# Substitutions in a minibinder against a Desulfonispora transposase/invertase

The target is a transposase/invertase (TIGR01784 family) from Desulfonispora thiosulfatigenes DSM 11270.

Target sequence, possibly a single domain: MAGEILEKLSQDEKARAIYQQRRKWYLDKVSSEKYFLSKGREEGIKEGIKEGIKEGIKEGIKEGIKEGELKGKRDIAKKLISLGIEIDKIEEATKLSRAEIEEIANE

Starting binder: SMEKELILEVVKELIEDFSPEERELIEKAARKGAKTFEDIEKLKKFVALLIFIAENLGEESERIIEVLAN

The two are predicted to dock like this:
Amino acid sequence: MAGEILEKLSQDEKARAIYQQRRKWYLDKVSSEKYFLSKGREEGIKEGIKEGIKEGIKEGIKEGIKEGELKGKRDIAKKLISLGIEIDKIEEATKLSRAEIEEIANE
Amino acid sequence: SMEKELILEVVKELIEDFSPEERELIEKAARKGAKTFEDIEKLKKFVALLIFIAENLGEESERIIEVLAN
Repeated sequence: MAGEILEKLSQDEKARAIYQQRRKWYLDKVSSEKYFLSKGREEGIKEGIKEGIKEGIKEGIKEGIKEGELKGKRDIAKKLISLGIEIDKIEEATKLSRAEIEEIANE
Repeated sequence: SMEKELILEVVKELIEDFSPEERELIEKAARKGAKTFEDIEKLKKFVALLIFIAENLGEESERIIEVLAN
């Protein structure tokens, strides 16, 4: 009677210890998977941003080739205007006159 | 914002082969852009333009980027 009760309590303690160890292992695994998925999502966002920057560079090159070298300053001015850069900065950066920048803005 | 910080981090990665002086200047201009543009798409286009200028305009590139950094 007493020996059976003590053995059963020892088996219950062992079973609970096994359960707690497996639960900890599972929680550790879930934390590791969440970390890995989070890192993958961040890397995916970075890769998408890189592709967007690369596509923007490629588009700028195509526009320059298509319109020729003589439009280099004008192409830069067009892009700065479209981005909303202040006209005084566009003048300083491109060395185009204010009148010419306003002409480009109206095209 | 997290997206602006990611854009600045990507800029650092894309220009790592540039000289230290060019990297510092491009990053300064990119940070100015991040403070200037609320629109993430405009910021992406702006930093793409910075890199294009740096790769393709030779000696003029540093002067132009300096203007845009300030």

All complexes here are modeled, and all binding outcomes are predicted rather than measured.

## 1. F37Y

Modeling suggests that with F37Y the binder roughly retains its affinity. This loop residue still rests on target L83, and the added hydroxyl hydrogen-bonds to that residue's backbone without evident benefit. The starting design remains the incumbent.

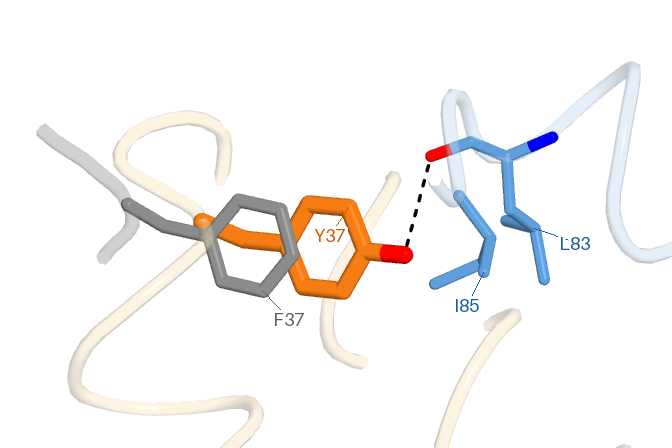
F37Y beside target L83 and I85, with the old side chain gray, the new one orange and target residues blue. The close-ups each come from a single predicted structure, whose polar contacts are dashed; the description keeps to bonds found in a majority of the models.

## 2. F46H

The predicted interaction of the F46H design gains strength over the incumbent. In helix 3, the smaller, more polar histidine only grazes target L83, where phenylalanine packed. Binder L57 gains target I76, while contacts with target L80 and the E92 backbone are lost. These mixed changes do not explain the gain. F46H is carried forward.

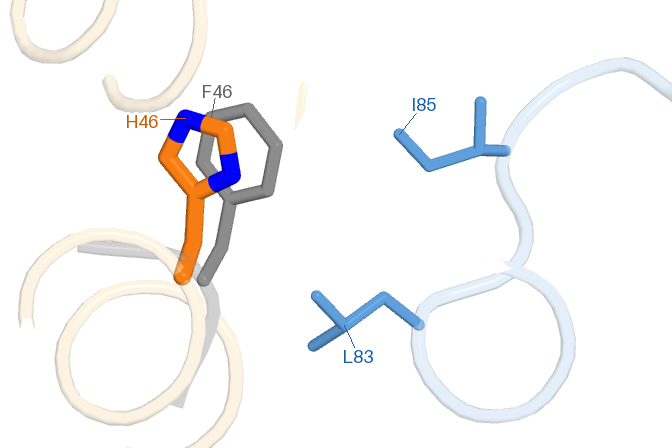
F46H beside target L83 and I85.

## 3. L14V+A48H

In this binder, L14V+A48H sharply reduces predicted binding. Binder L14 (helix 1) normally lies against target K54, and binder A48 (helix 3) against target I57, but this design cannot be placed reliably. A shortened side chain or a polar ring facing isoleucine could be responsible. Neither is kept.

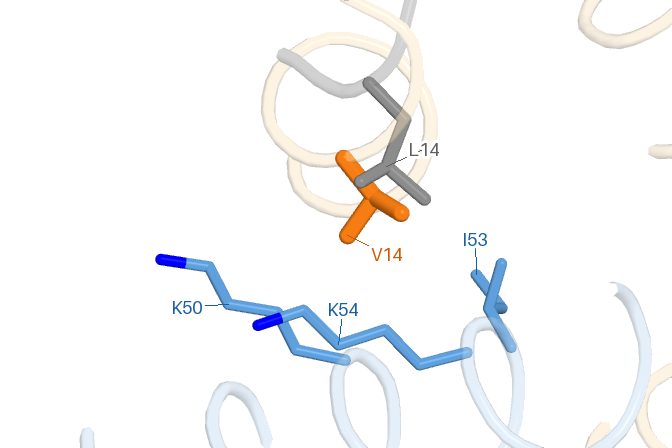
L14V beside target K50, I53 and K54.

## 4. L57M

Modeling suggests that with L57M the binder loses affinity. Both side chains reach from a loop to target I76, and binder R63 regains its hydrogen bond to the target E92 backbone, so the contacts leave the loss unexplained. Leucine stays.

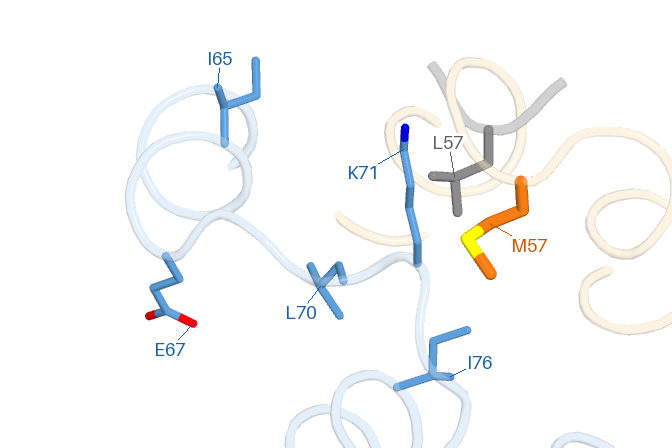
L57M near target L70, K71 and I76.

## 5. H46F+A48I+F52V

The modeled interaction of H46F+A48I+F52V gains strength over the incumbent. Along helix 3, restored F46 again covers target L83. Binder I48 extends beyond target I57 to G60 and I61, while binder V52 adds target G64 and L70 to I61 and I65. The target glycines plausibly leave room for branched aliphatic groups, though this design alone cannot apportion credit. All three substitutions are carried forward.

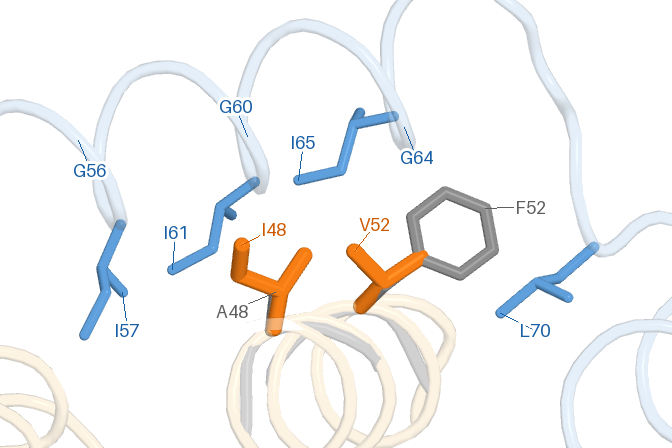
F52V and A48I near target I57, G60, I61 and G64, with the old binder laid onto the new pose.

## 6. E13Q+L14Y+I64R

E13Q+L14Y+I64R greatly reduces predicted binding, and no dependable complex emerges. In helix 1, E13Q removes the charge that paired with target K50 and K54, and L14Y enlarges a residue fitted against target K54, I57 and K58. In helix 4, I64R puts a charge where isoleucine met target A93. Any of these could hurt, and none is kept.

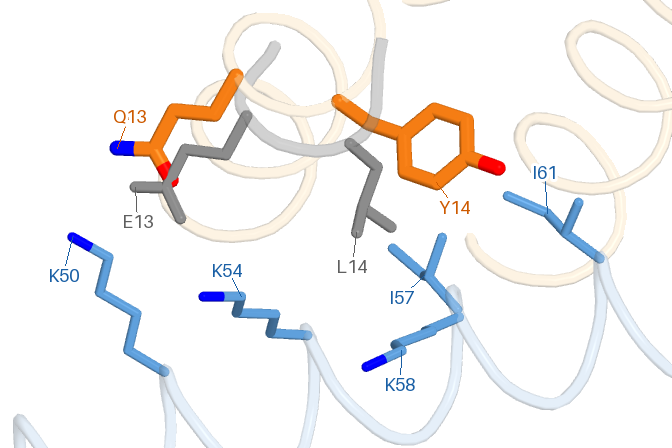
L14Y and E13Q near target K50, K54, I57 and K58.

## 7. I53N+E55D

Modeling suggests that I53N+E55D costs the binder affinity. In helix 3, I53 brushes target L70 and I76, but asparagine brushes only I76. The shorter D55 gives up packing on target I65, and binder V52 loses target L70. Poorer coverage of this hydrophobic patch is a likely cause. The incumbent stands.

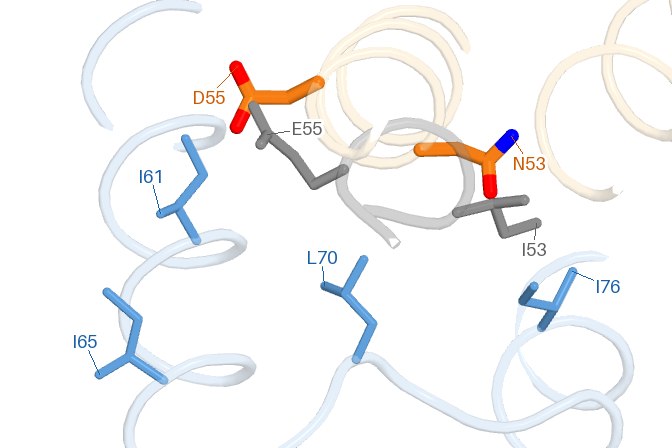
I53N and E55D near target I61, I65, L70 and I76.

## 8. E60K+L68K

The predicted interaction of E60K+L68K is far weaker than the incumbent's, with no trustworthy placement. In helix 4, E60K reverses a charge paired with target K73, and L68K replaces a hydrophobic partner of target L80. Repulsion and charge burial are both plausible penalties. Both substitutions are dropped.

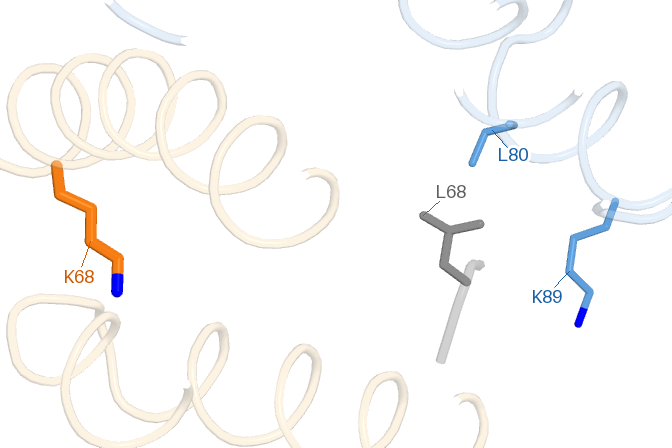
L68K near target L80 and K89, with the variant laid onto the earlier design's pose.

## 9. L6M+V52F+N70S

In this binder, L6M+V52F+N70S reduces predicted binding. M6 in helix 1 trades target K50 for K46, and the terminal S70 keeps a backbone hydrogen bond to target K89. Binder F52 loses target I61 and G64, hinting that the ring fits less well than valine, although its effect is not isolated here. The incumbent stands.

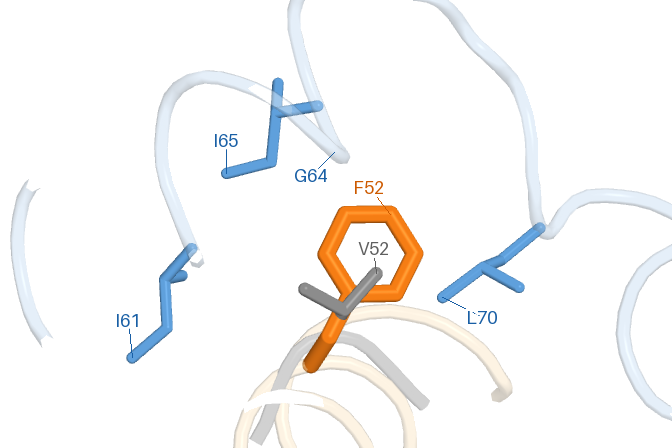
V52F beside target I61, G64, I65 and L70.

## 10. I48A

Modeling suggests that with I48A the binder keeps about the same affinity. Alanine touches target G64 in place of I57, G60 and I61, while binder K44 picks up target I57, perhaps compensating. This design differs from the start only by F52V, which points to valine as the source of the gain in design 5. The incumbent retains I48.

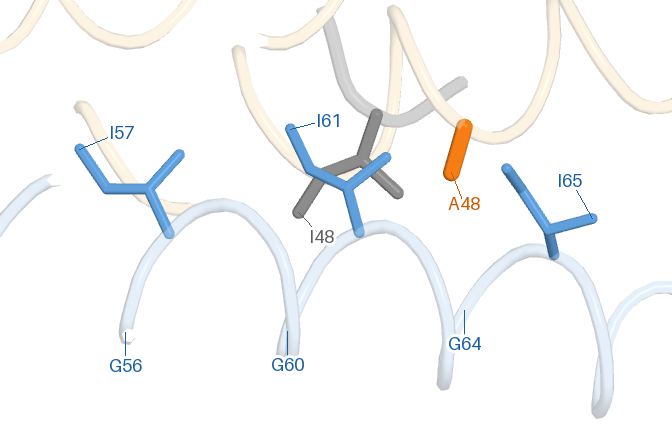
I48A near target I57, G60, I61 and G64.

## 11. L6M+L49A+N70S

The computed interaction of L6M+L49A+N70S loses strength against the incumbent. Alanine in helix 3 gives up leucine's packing on target L70, K79 and L80. The binder shifts, with M6 moving toward target E42 and I45, while S70 still bonds to target K89. Lost anchoring at position 49 may contribute. Nothing is carried forward.

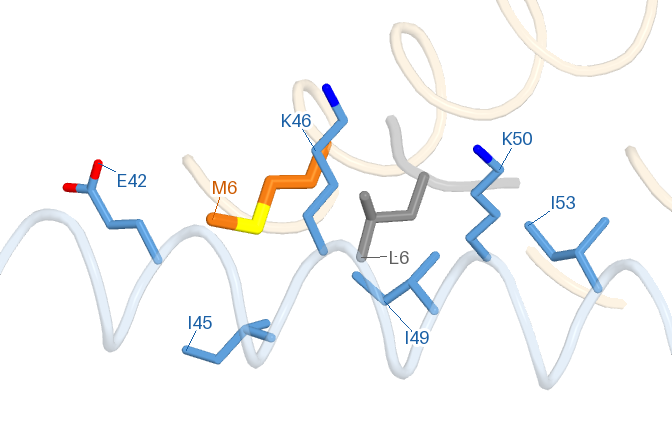
L6M near target E42, I45, K46 and I49.

## 12. I48A+L49E+V52F

I48A+L49E+V52F severely reduces predicted binding, leaving no well-defined complex. Two substitutions restore starting residues opposite the target's I57 to I65 stretch, so this is the starting binder plus L49E. A carboxylate near target L70 and L80 probably fits poorly, despite the neighboring K79. The incumbent stands.

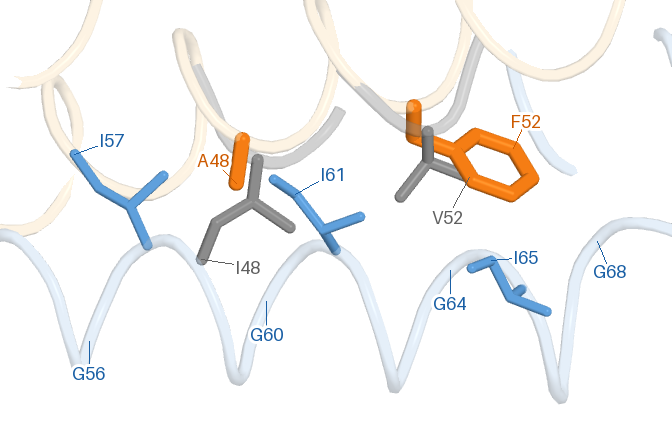
V52F and I48A near target I57, G60, I61, G64 and I65.

## 13. N70W

Modeling suggests that N70W leaves affinity essentially unchanged. The binder's last residue exchanges a backbone hydrogen bond to target K89 for packing against that lysine, apparently an even trade. N70 stays.

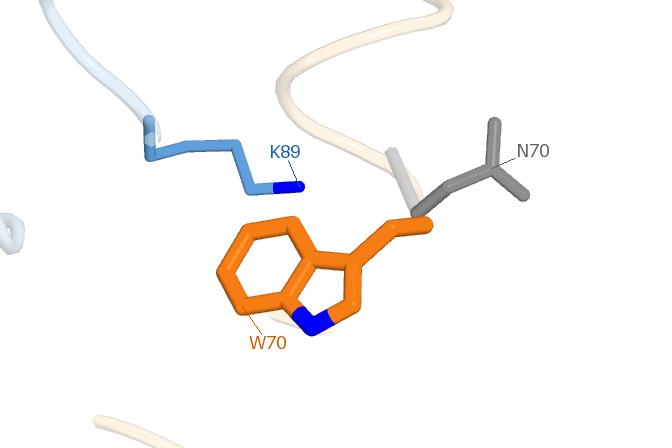
N70W beside target K89.

## 14. V10R

The predicted interaction of the V10R design roughly keeps the incumbent's strength. This helix 1 position moves from target K50 and K54 to K54 and I57. Binder E13 loses its salt bridge to target K54 and some packing disappears, but new contacts with target I53 and I76 may offset this. V10 stays.

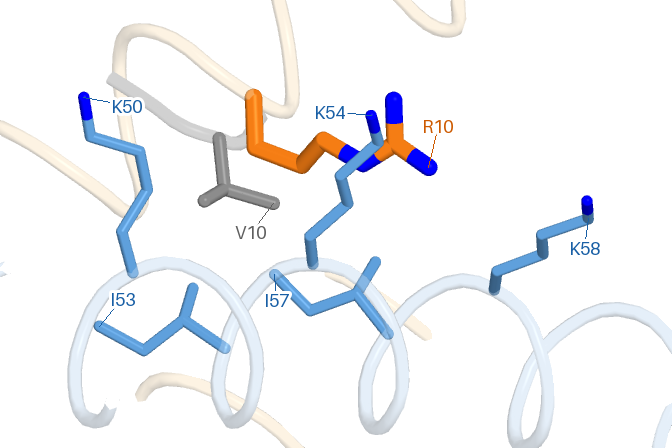
V10R near target K50, K54 and I57.

## 15. E55M

In this binder, E55M boosts predicted binding. The helix 3 position still lies against target I65, although binder V52 loses that contact. A long, nonpolar side chain probably suits isoleucine better than an acid does, consistent with the loss seen when D55 is present in design 7. E55M is carried forward.

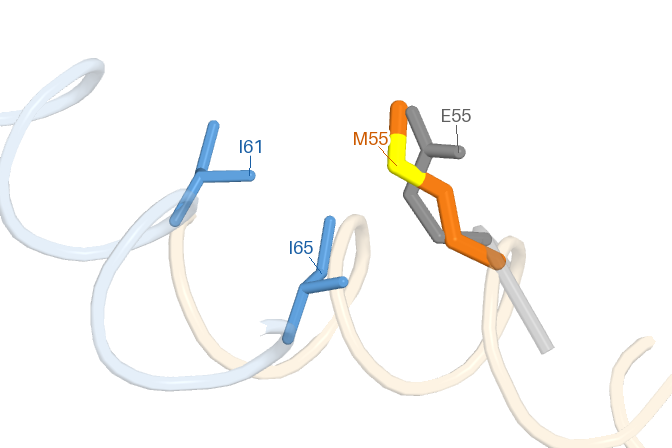
E55M beside target I61 and I65.

## 16. L49A

Modeling suggests that with L49A the binder loses much of its affinity. Alanine makes no lasting contact where leucine met target L70, K79 and L80. The binder shifts, with helix 1 gaining contacts at target K46 and losing some at I53. As in design 11, leucine appears to help hold this sequence in register. The incumbent stands.

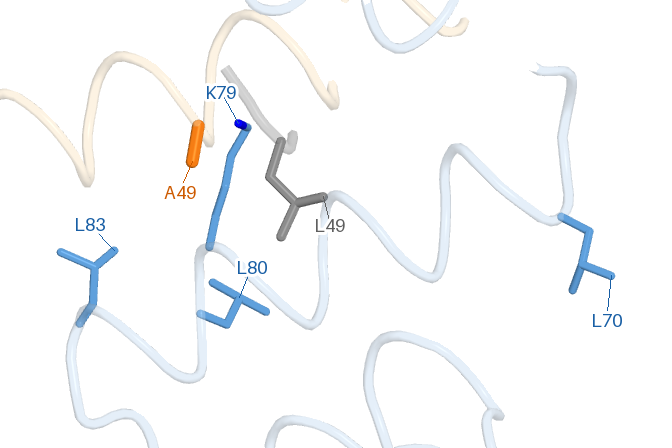
L49A near target L70, K79, L80 and L83.

## 17. L49A+E66D

The predicted interaction of L49A+E66D gains greatly in strength over the incumbent. A49 only skims target L70 and K79, but binder I53 now packs against target L70, and binder N56 against target K71. Alanine may let helix 3 settle closer here. Yet only E66D separates this design from the previous one, and neither acid at this helix 4 position steadily touches the target, so the contacts do not explain the reversal. Both substitutions are carried forward.

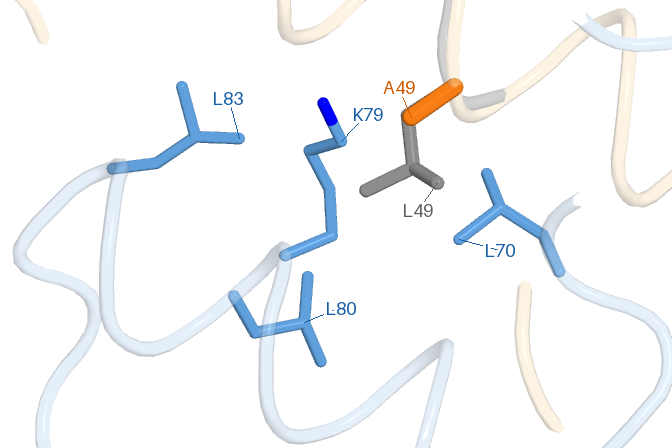
L49A near target L70, K79, L80 and L83.

## 18. F37L+F46W+I48V

F37L+F46W+I48V strongly reduces predicted binding. Binder L37 nearly loses the target L83 and I85 patch, while the larger W46 keeps it and adds target L80. Binder V48 leaves target I57 and G60 for G64 and I65, and helix 1 also loses packing. The cost cannot be assigned to one substitution, and none is kept.

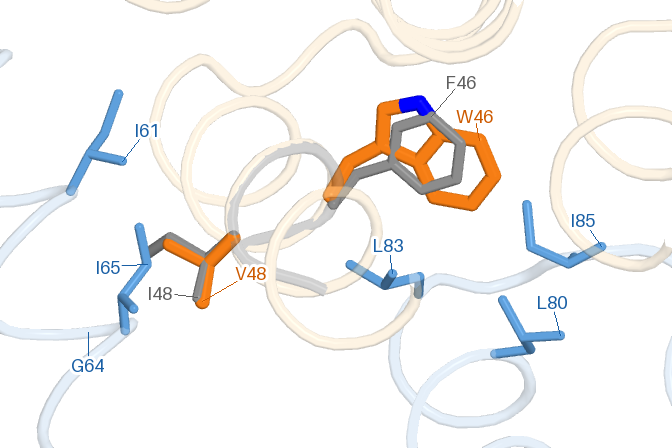
I48V and F46W near target I61, G64, L80 and L83, with the old binder laid onto the new pose.

## What the predictions favor

The best design is design 17, which carries A48I+L49A+F52V+E55M+E66D. Its interface is modeled with confidence, and it is predicted to bind far better than the start.

Final binder: SMEKELILEVVKELIEDFSPEERELIEKAARKGAKTFEDIEKLKKFVIALIVIAMNLGEESERIIDVLAN

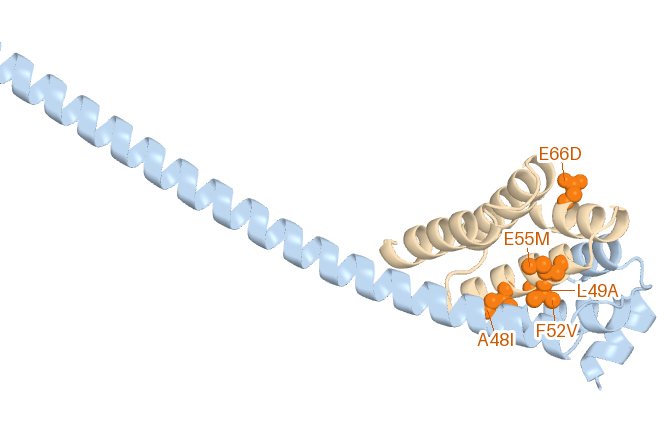
The final complex, with the target pale blue, the binder pale orange and side chains that differ from the start as orange spheres.

The predictions favor an aliphatic face on binder helix 3 along the target's isoleucine- and glycine-rich helix and adjoining L70: compact valine at 52, methionine at 55 and probably isoleucine at 53. Position 48 accepts either alanine or isoleucine.

On binder helix 1, L6, V10 and L14 cover the target from K46 to K58, while E9 and E13 pair with its lysines. Binder F37 and F46 cover target L83 and I85, although tyrosine is tolerated at 37 and histidine is favored at 46 in the starting sequence. On helix 4, hydrophobic I64 and V67 meet target A93, and binder L68 meets target L80. Binder positions 10 and 70 tolerate quite different side chains.

The models disfavor designs that put charges at binder positions 49, 64 or 68, or remove the acids at 13 or 60, though this evidence comes largely from combined substitutions. They also argue against shrinking binder L49 alone: alanine there is favored only together with D66.